The target is a putative pterin-4-alpha-carbinolamine dehydratase from Alphaproteobacteria. The site considered here is a helical surface bearing a mixture of nonpolar and charged residues.

The target sequence is: MPHATPLTDEQRAELGQDHPHWTAVEGRDALTCRFTGANFIHAWGFMSAVALEAEKLNHHPEWSNVYKTVDITLTTHDTGGLSNLDQRLIAKIDALANRLGLTIVGGGPAAGQGG

The starting design is a minibinder of 63 residues: MSFKEIYEEILEYLDDNARVLLREFVEQFKKIFEKKGNDSEEEFDKELRKYLSAILESLKEDQ

Predicted starting complex, target first:
């Protein structure tokens, strides 16, 4: 089982620079991002690819899918917030989205109220 | 080259649980592809390879 360690301030800054579409979730130490595909199979195929990486890492997102839209939120329960496992999975998710040609929208329903 | 060679290579990176997920992905992809009325094996292979190639590259980068 991979070991989760809380992110340092420097690692948090690097994550924000490297993955700028991921936004803070109000009231939690968590990041969220919205992705859109061209259609359902595109979104579902993306989720399936992410699921394989999540299973390999034994670290799984909080996520939802409605038609071509996928919302992904990451945090680590065991550390009470963002950890190295979240950082690693975010990098995999963004890379998969780019390789598969999904639009990285950012934000999403978990990012805030009243949007 | 067919998606099957990429699929087999992906299996080498996966445990049993992840292999089940991969199999389900391919089976459901085929069902959805056929439901849209496309019976071309070449088009199916072409579309599926996009996803399998992305998966394989991702799996190789963090090993």
């Amino acid at each position: 089982m991979p070991h989760a360690t809380p992110l340092t301030d420097e690692q948090r800054a690097e994550l924000g620079q490297d993955h700028p579409h991921w936004t803070a979730v109000e009231g939690r130490d968590a990041l969220t991002c919205r992705f859109t595909g061209a259609n359902f199979i595109h979104a579902w195929g993306f989720m399936s690819a992410v699921a394989l990486e999540a299973e390999k890492l034994n670290h799984h997102p909080e996520w939802s899918n409605v038609y071509k839209t996928v919302d992904i939120t990451l945090t680590t329960h065991d550390t009470g917030g963002l950890s190295n496992l979240d950082q690693r999975l975010i990098a995999k998710i963004d890379a998969l989205a780019n390789r598969l040609g999904l639009t990285i929208v950012g934000g999403g329903p978990a990012a805030g109220q009243g949007g | 080259m067919s998606f099957k060679e990429i699929y087999e290579e992906i299996l080498e990176y996966l445990d049993d649980n992840a292999r089940v997920l991969l199999r389900e992905f391919v089976e459901q992809f085929k069902k959805i592809f056929e439901k849209k009325g496309n019976d071309s094996e070449e088009e199916f292979d072409k579309e599926l390879r996009k996803y399998l190639s992305a998966i394989l590259e991702s799996l190789k980068e963090d090993q």

Each variant introduces one mutation into the binder and is compared with the current lead, initially the starting design. All structures and outcomes are computational predictions, not measurements.

Ala54Trp, in the binder's third helix, underperforms the starting design in silico. Neither design can be placed reliably on the target, so contacts cannot explain the difference.

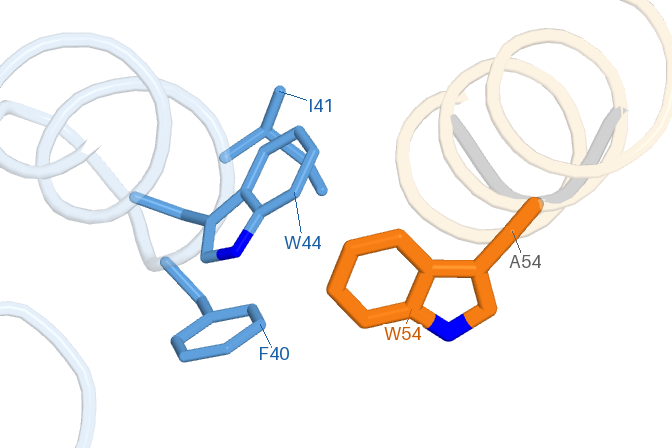
Ala54Trp is shown with the old binder laid onto the new pose, the old side chain in gray, the new in orange and target Phe40, Ile41 and Trp44 in blue. Each close-up shows one of several predicted models, with close polar atoms joined by dashes; a bond that most other predictions lack is treated as absent in the text.

Ser58Arg, one turn further along, is expected to give a weaker binder. A small hydroxyl side chain becomes long and positively charged, but the binding mode remains too uncertain to interpret.

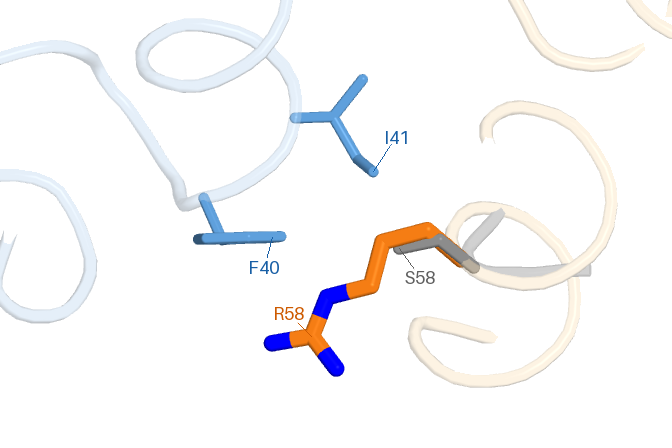
Ser58Arg is shown with target Phe40 and Ile41, the old binder laid onto the new pose.

Leu59Phe, also in the third helix, leaves predicted binding about the same. The aromatic ring brings no well-defined complex, and the starting design is retained.

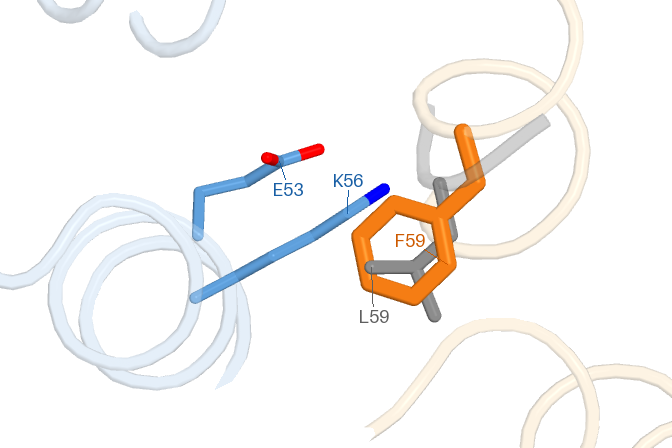
Leu59Phe is shown with target Glu53 and Lys56.

Leu21Met, in the second helix, outperforms the starting design in silico by a wide margin. The binder now takes up a defined position, with its Met21 against target Ala51, Leu52 and Glu55. Unbranched and flexible, methionine may follow this surface more closely than leucine can. The variant becomes the current lead.

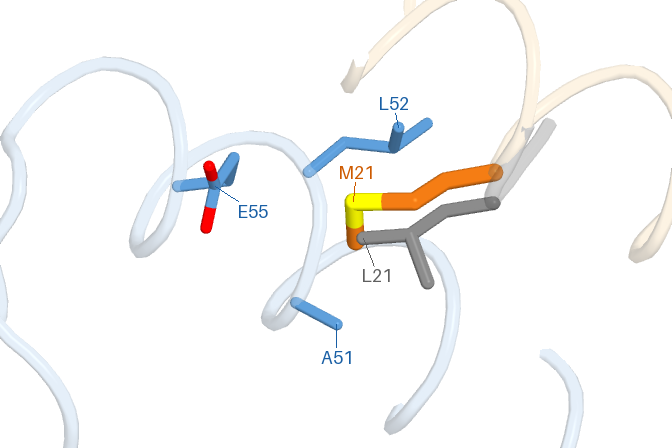
Leu21Met is shown with target Ala51, Leu52 and Glu55.

With Ser58Leu, in the third helix, the design is expected to be a weaker binder. The serine hydrogen-bonds to target Glu53, makes a backbone hydrogen bond with target Lys92 and rests against target Leu96. Leucine touches all three, as well as target Ala95, but the hydrogen bonds disappear. In this background, the added packing apparently does not repay their loss.

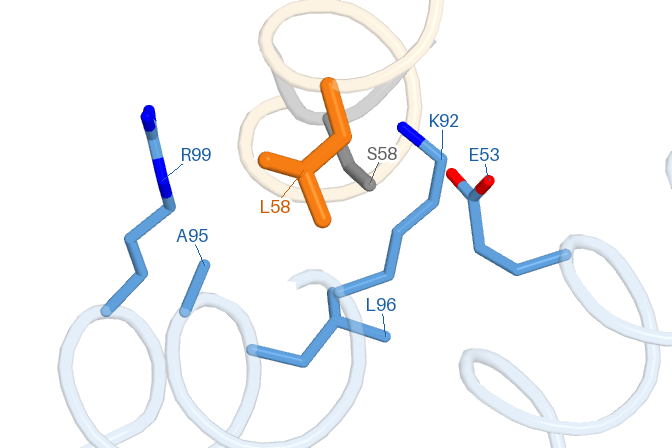
Ser58Leu is shown with target Glu53, Lys92, Ala95, Leu96 and Arg99.

Tyr51Gly, in the third helix, greatly underperforms in silico. The tyrosine lies against target His42, Gly45 and Leu100, and without it the complex becomes ill-defined. Glycine removes that packing surface and may also destabilize the helix.

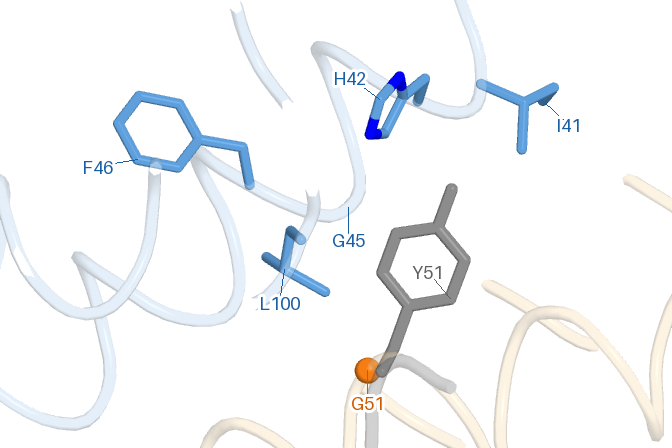
Tyr51Gly is shown with target Ile41, His42, Gly45, Phe46 and Leu100.

Leu22Arg, in the second helix, is expected to give a much weaker binder. The leucine only grazes target Leu52, yet with arginine no dependable binding mode remains. So slight a contact hardly explains the result; a charge here may instead disturb the binder's own nonpolar packing.

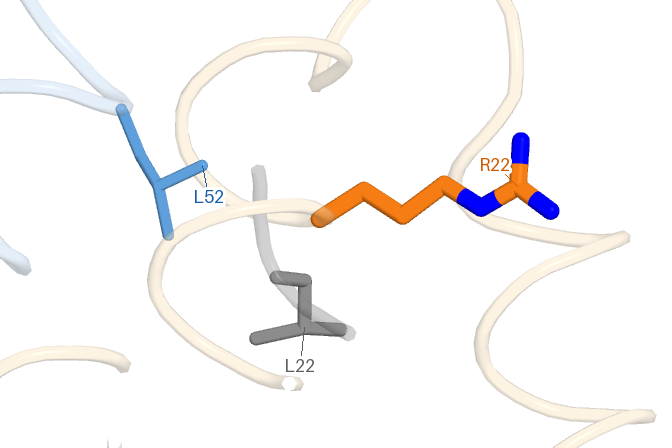
Leu22Arg is shown with target Leu52, the variant laid onto the earlier design's pose.

Ala18Leu, in the second helix, outperforms the current lead in silico. Alanine scarcely reaches target Leu52, whereas leucine packs against it and against target Glu55 and Lys56. The larger side chain probably extends the nonpolar patch formed by binder Met21, using the hydrocarbon portions of the charged residues. Although binder Ser58 loses contact with target Leu96, the mutation is carried forward with Leu21Met.

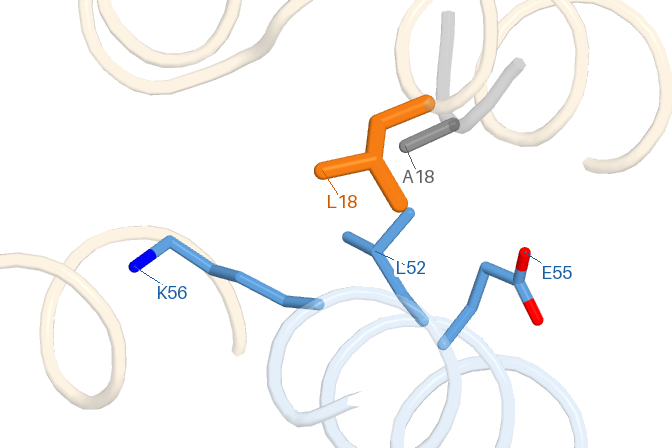
Ala18Leu is shown with target Leu52, Glu55 and Lys56.

The second-helix variant Gln28Glu is expected to be a far weaker binder. Glutamine lies against target Trp44, while the glutamate variant cannot be positioned with confidence. As the two side chains are similar in shape, the likely cost is a partly buried negative charge beside the indole ring.

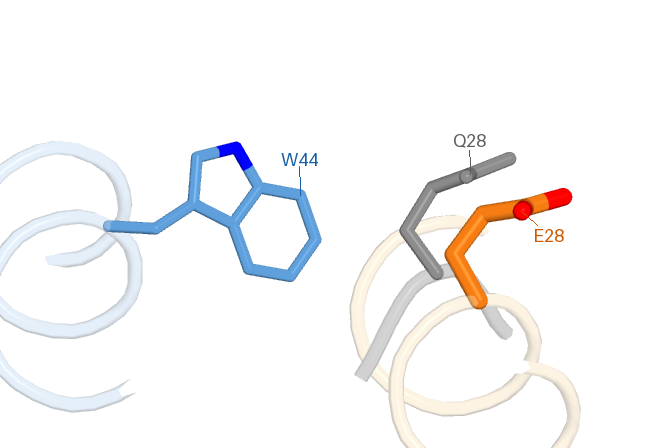
Gln28Glu is shown with target Trp44.

Ser58Tyr underperforms severely in silico. The serine's hydrogen bonds with target Glu53 and Lys92 give way to an uncertain complex. Tyrosine also has a hydroxyl, but carries it on a rigid ring that may be too large for this position.

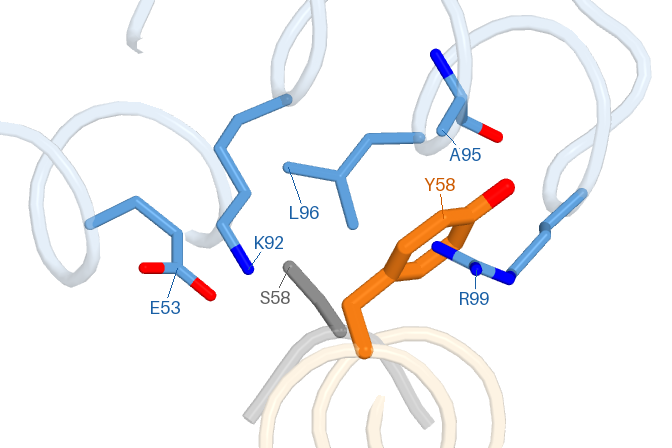
Ser58Tyr is shown with target Glu53, Lys92, Ala95, Leu96 and Arg99, the variant laid onto the earlier design's pose.

Tyr51His is expected to yield a much weaker binder. No reliable arrangement replaces the tyrosine's packing against target His42, Gly45 and Leu100, which suggests that a smaller, more polar ring cannot cover this surface adequately.

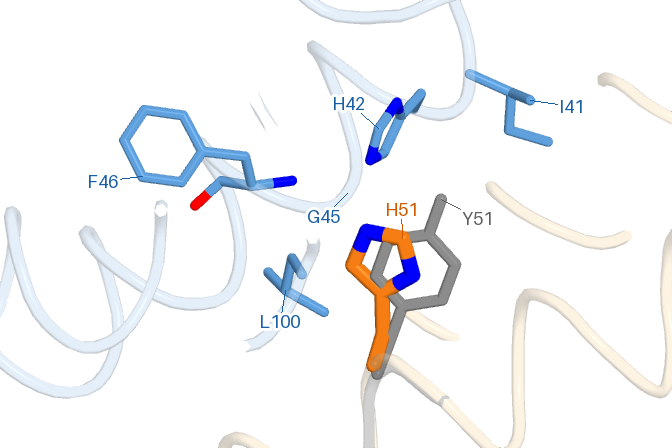
Tyr51His is shown with target Ile41, His42, Gly45, Phe46 and Leu100.

Leu14Ile, in a binder loop, performs on a par with the current lead in silico. Leucine brushes target Leu52, whereas isoleucine makes no persistent contact, and binder Leu18 also loses its packing against that residue. These changes appear to be tolerated, but the mutation is not kept.

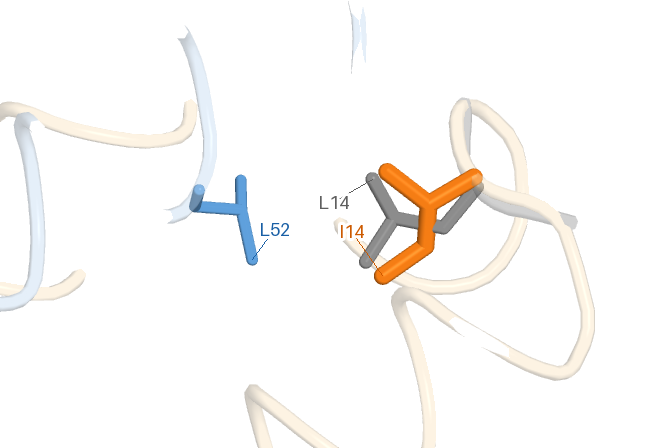
Leu14Ile is shown with target Leu52.

Asp62Trp, near the end of the third helix, markedly underperforms in silico. Despite lying near the like-charged target Glu53, the aspartate forms salt bridges with target Lys56 and Lys92. Tryptophan only packs against the latter. Binder Tyr13 gains a backbone hydrogen bond with target Lys56, and binder Lys36 packs against target Ile41, but these gains seem too small to replace the charge pairing.

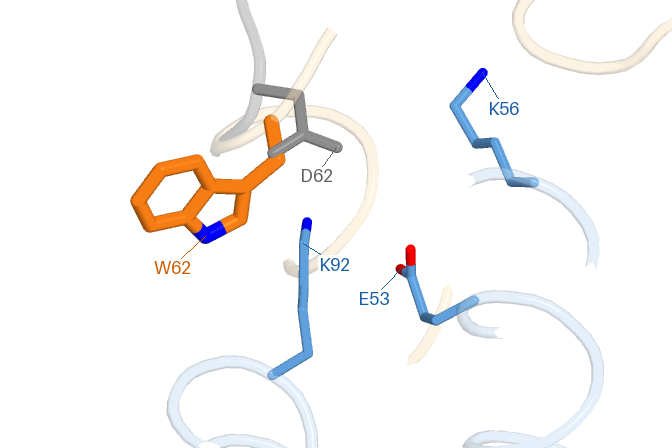
Asp62Trp is shown with target Glu53, Lys56 and Lys92.

With Tyr51Asn, a far weaker binder is expected. Asparagine still touches target Gly45 and Leu100 but loses target His42. New contacts, from binder Phe33 to target Ile41 and from binder Lys50 to target Leu100, apparently cannot substitute for the aromatic ring.

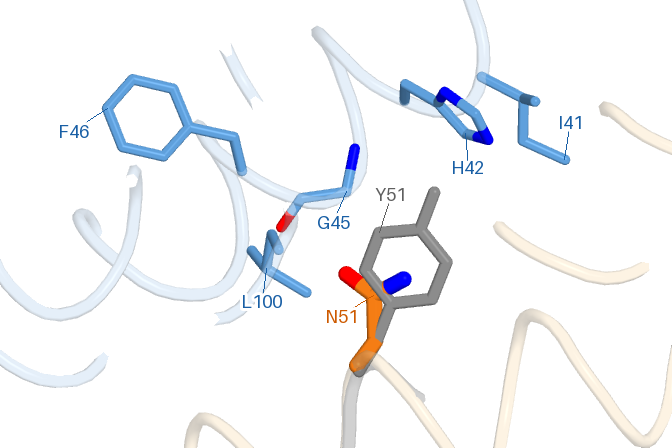
Tyr51Asn is shown with target Ile41, His42, Gly45, Phe46 and Leu100.

Ser58Leu, now made in a binder carrying Leu18, leaves predicted binding essentially unchanged. Hydrogen bonds are again exchanged for packing, here against target Glu53, Lys92, Ala95, Leu96 and Arg99, and binder Glu57 gains a salt bridge with that arginine. These extra interactions may explain why a previously unfavorable mutation is neutral in this background. The current lead keeps its serine.

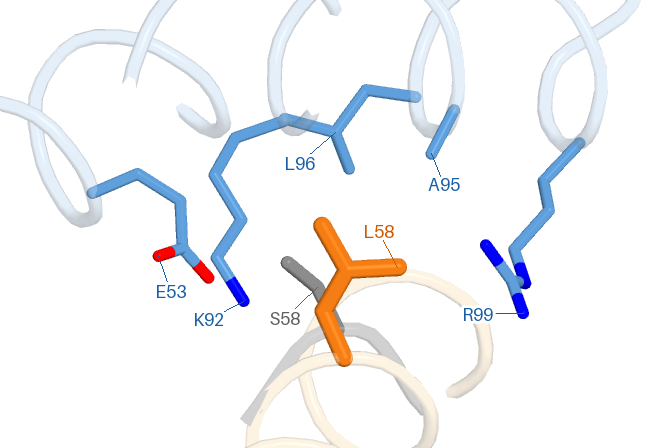
Ser58Leu is shown with target Glu53, Lys92, Ala95, Leu96 and Arg99.

Ile55Leu, in the third helix, underperforms by a wide margin in silico. Isoleucine sits against target Ala49, and its isomer leaves the binder's placement unresolved. Since size and hydrophobicity hardly change, the fit probably depends on where the side chain branches.

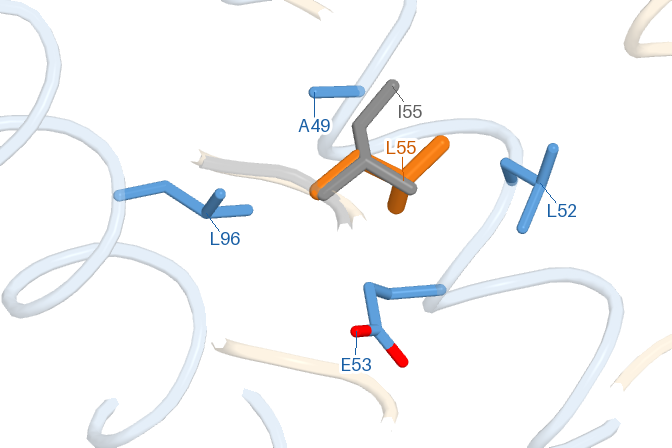
Ile55Leu is shown with target Ala49, Leu52, Glu53 and Leu96.

Tyr51Trp is expected to make a much weaker binder. On the target, tryptophan hydrogen-bonds to the Gly45 backbone and contacts Gly45, Ser48 and Leu100, but loses His42. Elsewhere, binder Glu47 hydrogen-bonds to target His42, while binder Phe25 and Lys50 meet target Ala51 and Leu100, respectively. These gains do not explain the outcome. Taken with the glycine, histidine and asparagine variants, it suggests a preference for the particular shape of tyrosine.

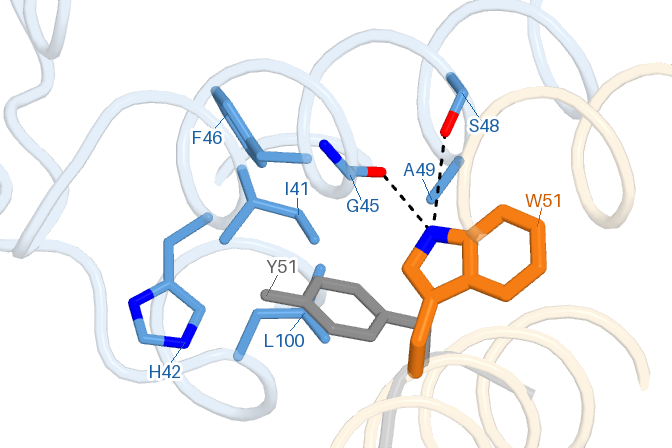
Tyr51Trp is shown with target residues including His42, Gly45, Ser48 and Leu100.

Ala54Leu heavily underperforms the current lead in silico. The alanine methyl fits against target Arg99 and Leu100, whereas the leucine variant has no settled binding mode. The surfaces probably approach too closely here to admit the larger side chain.

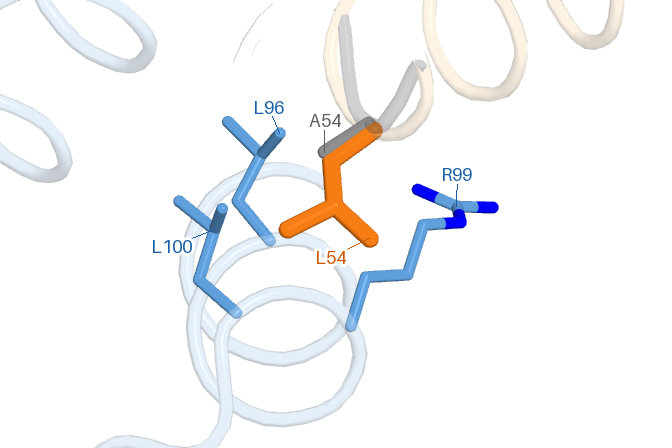
Ala54Leu is shown with target Leu96, Arg99 and Leu100, the variant laid onto the earlier design's pose.

Lys36Glu, in the second helix, is expected to give a stronger binder. Lysine makes glancing contact with target Asn39 and Ile41, and glutamate only with the latter, so direct contacts do not account for the gain. The charge reversal may improve electrostatics within the binder or across the interface. The mutation is kept.

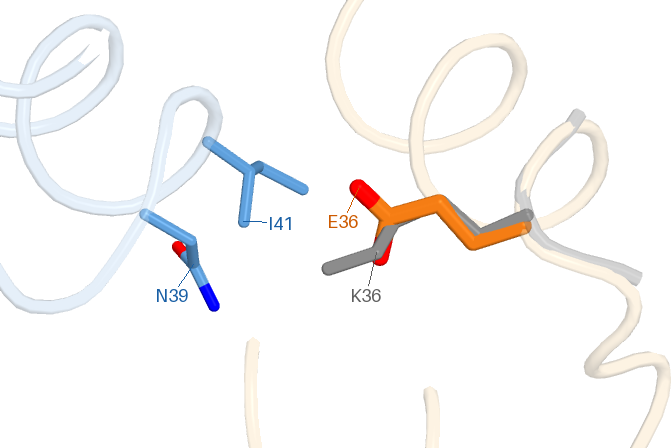
Lys36Glu is shown with target Asn39 and Ile41.

The best design overall combines Ala18Leu, Leu21Met and Lys36Glu. It far outperforms the starting design in silico, and its interface is predicted with confidence.

Its sequence is: MSFKEIYEEILEYLDDNLRVMLREFVEQFKKIFEKEGNDSEEEFDKELRKYLSAILESLKEDQ

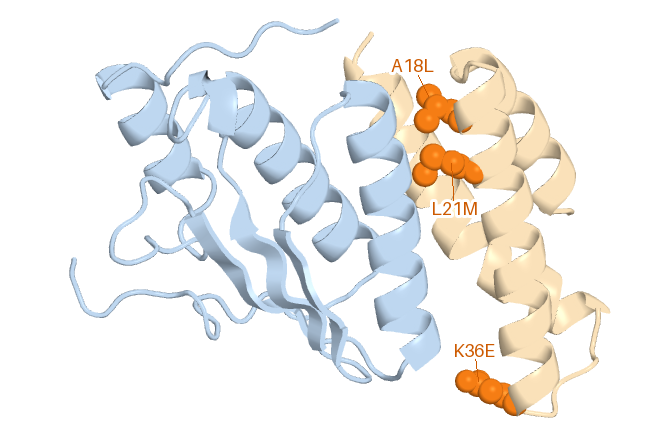
The whole final complex is shown with the target in pale blue, the binder in pale orange and side chains that differ from the start as orange spheres.

For this target, the predictions favor a binder that presents nonpolar faces on two helices, with charge pairing at one end. On the second helix, they favor leucine at position 18 and flexible methionine at 21, around target Leu52 and Glu55, and neutral glutamine at 28, against target Trp44. Binder Phe25, Phe29 and Ile32 also pack against that tryptophan, although their contributions are untested. At the peripheral position 36, glutamate is preferred to lysine.

On the third helix, the predictions favor tyrosine at 51 over target Gly45, a small alanine at 54 and a beta-branched isoleucine at 55. Position 58 suits a hydrogen-bonding serine, which leucine at best matches, and position 62 suits an aspartate that pairs with target Lys56 and Lys92. They argue against arginine at 22, glutamate at 28, added bulk at 54, tyrosine or arginine at 58, and trading the salt bridges at 62 for packing. At positions 51 and 55, even conservative replacements carry a large predicted cost.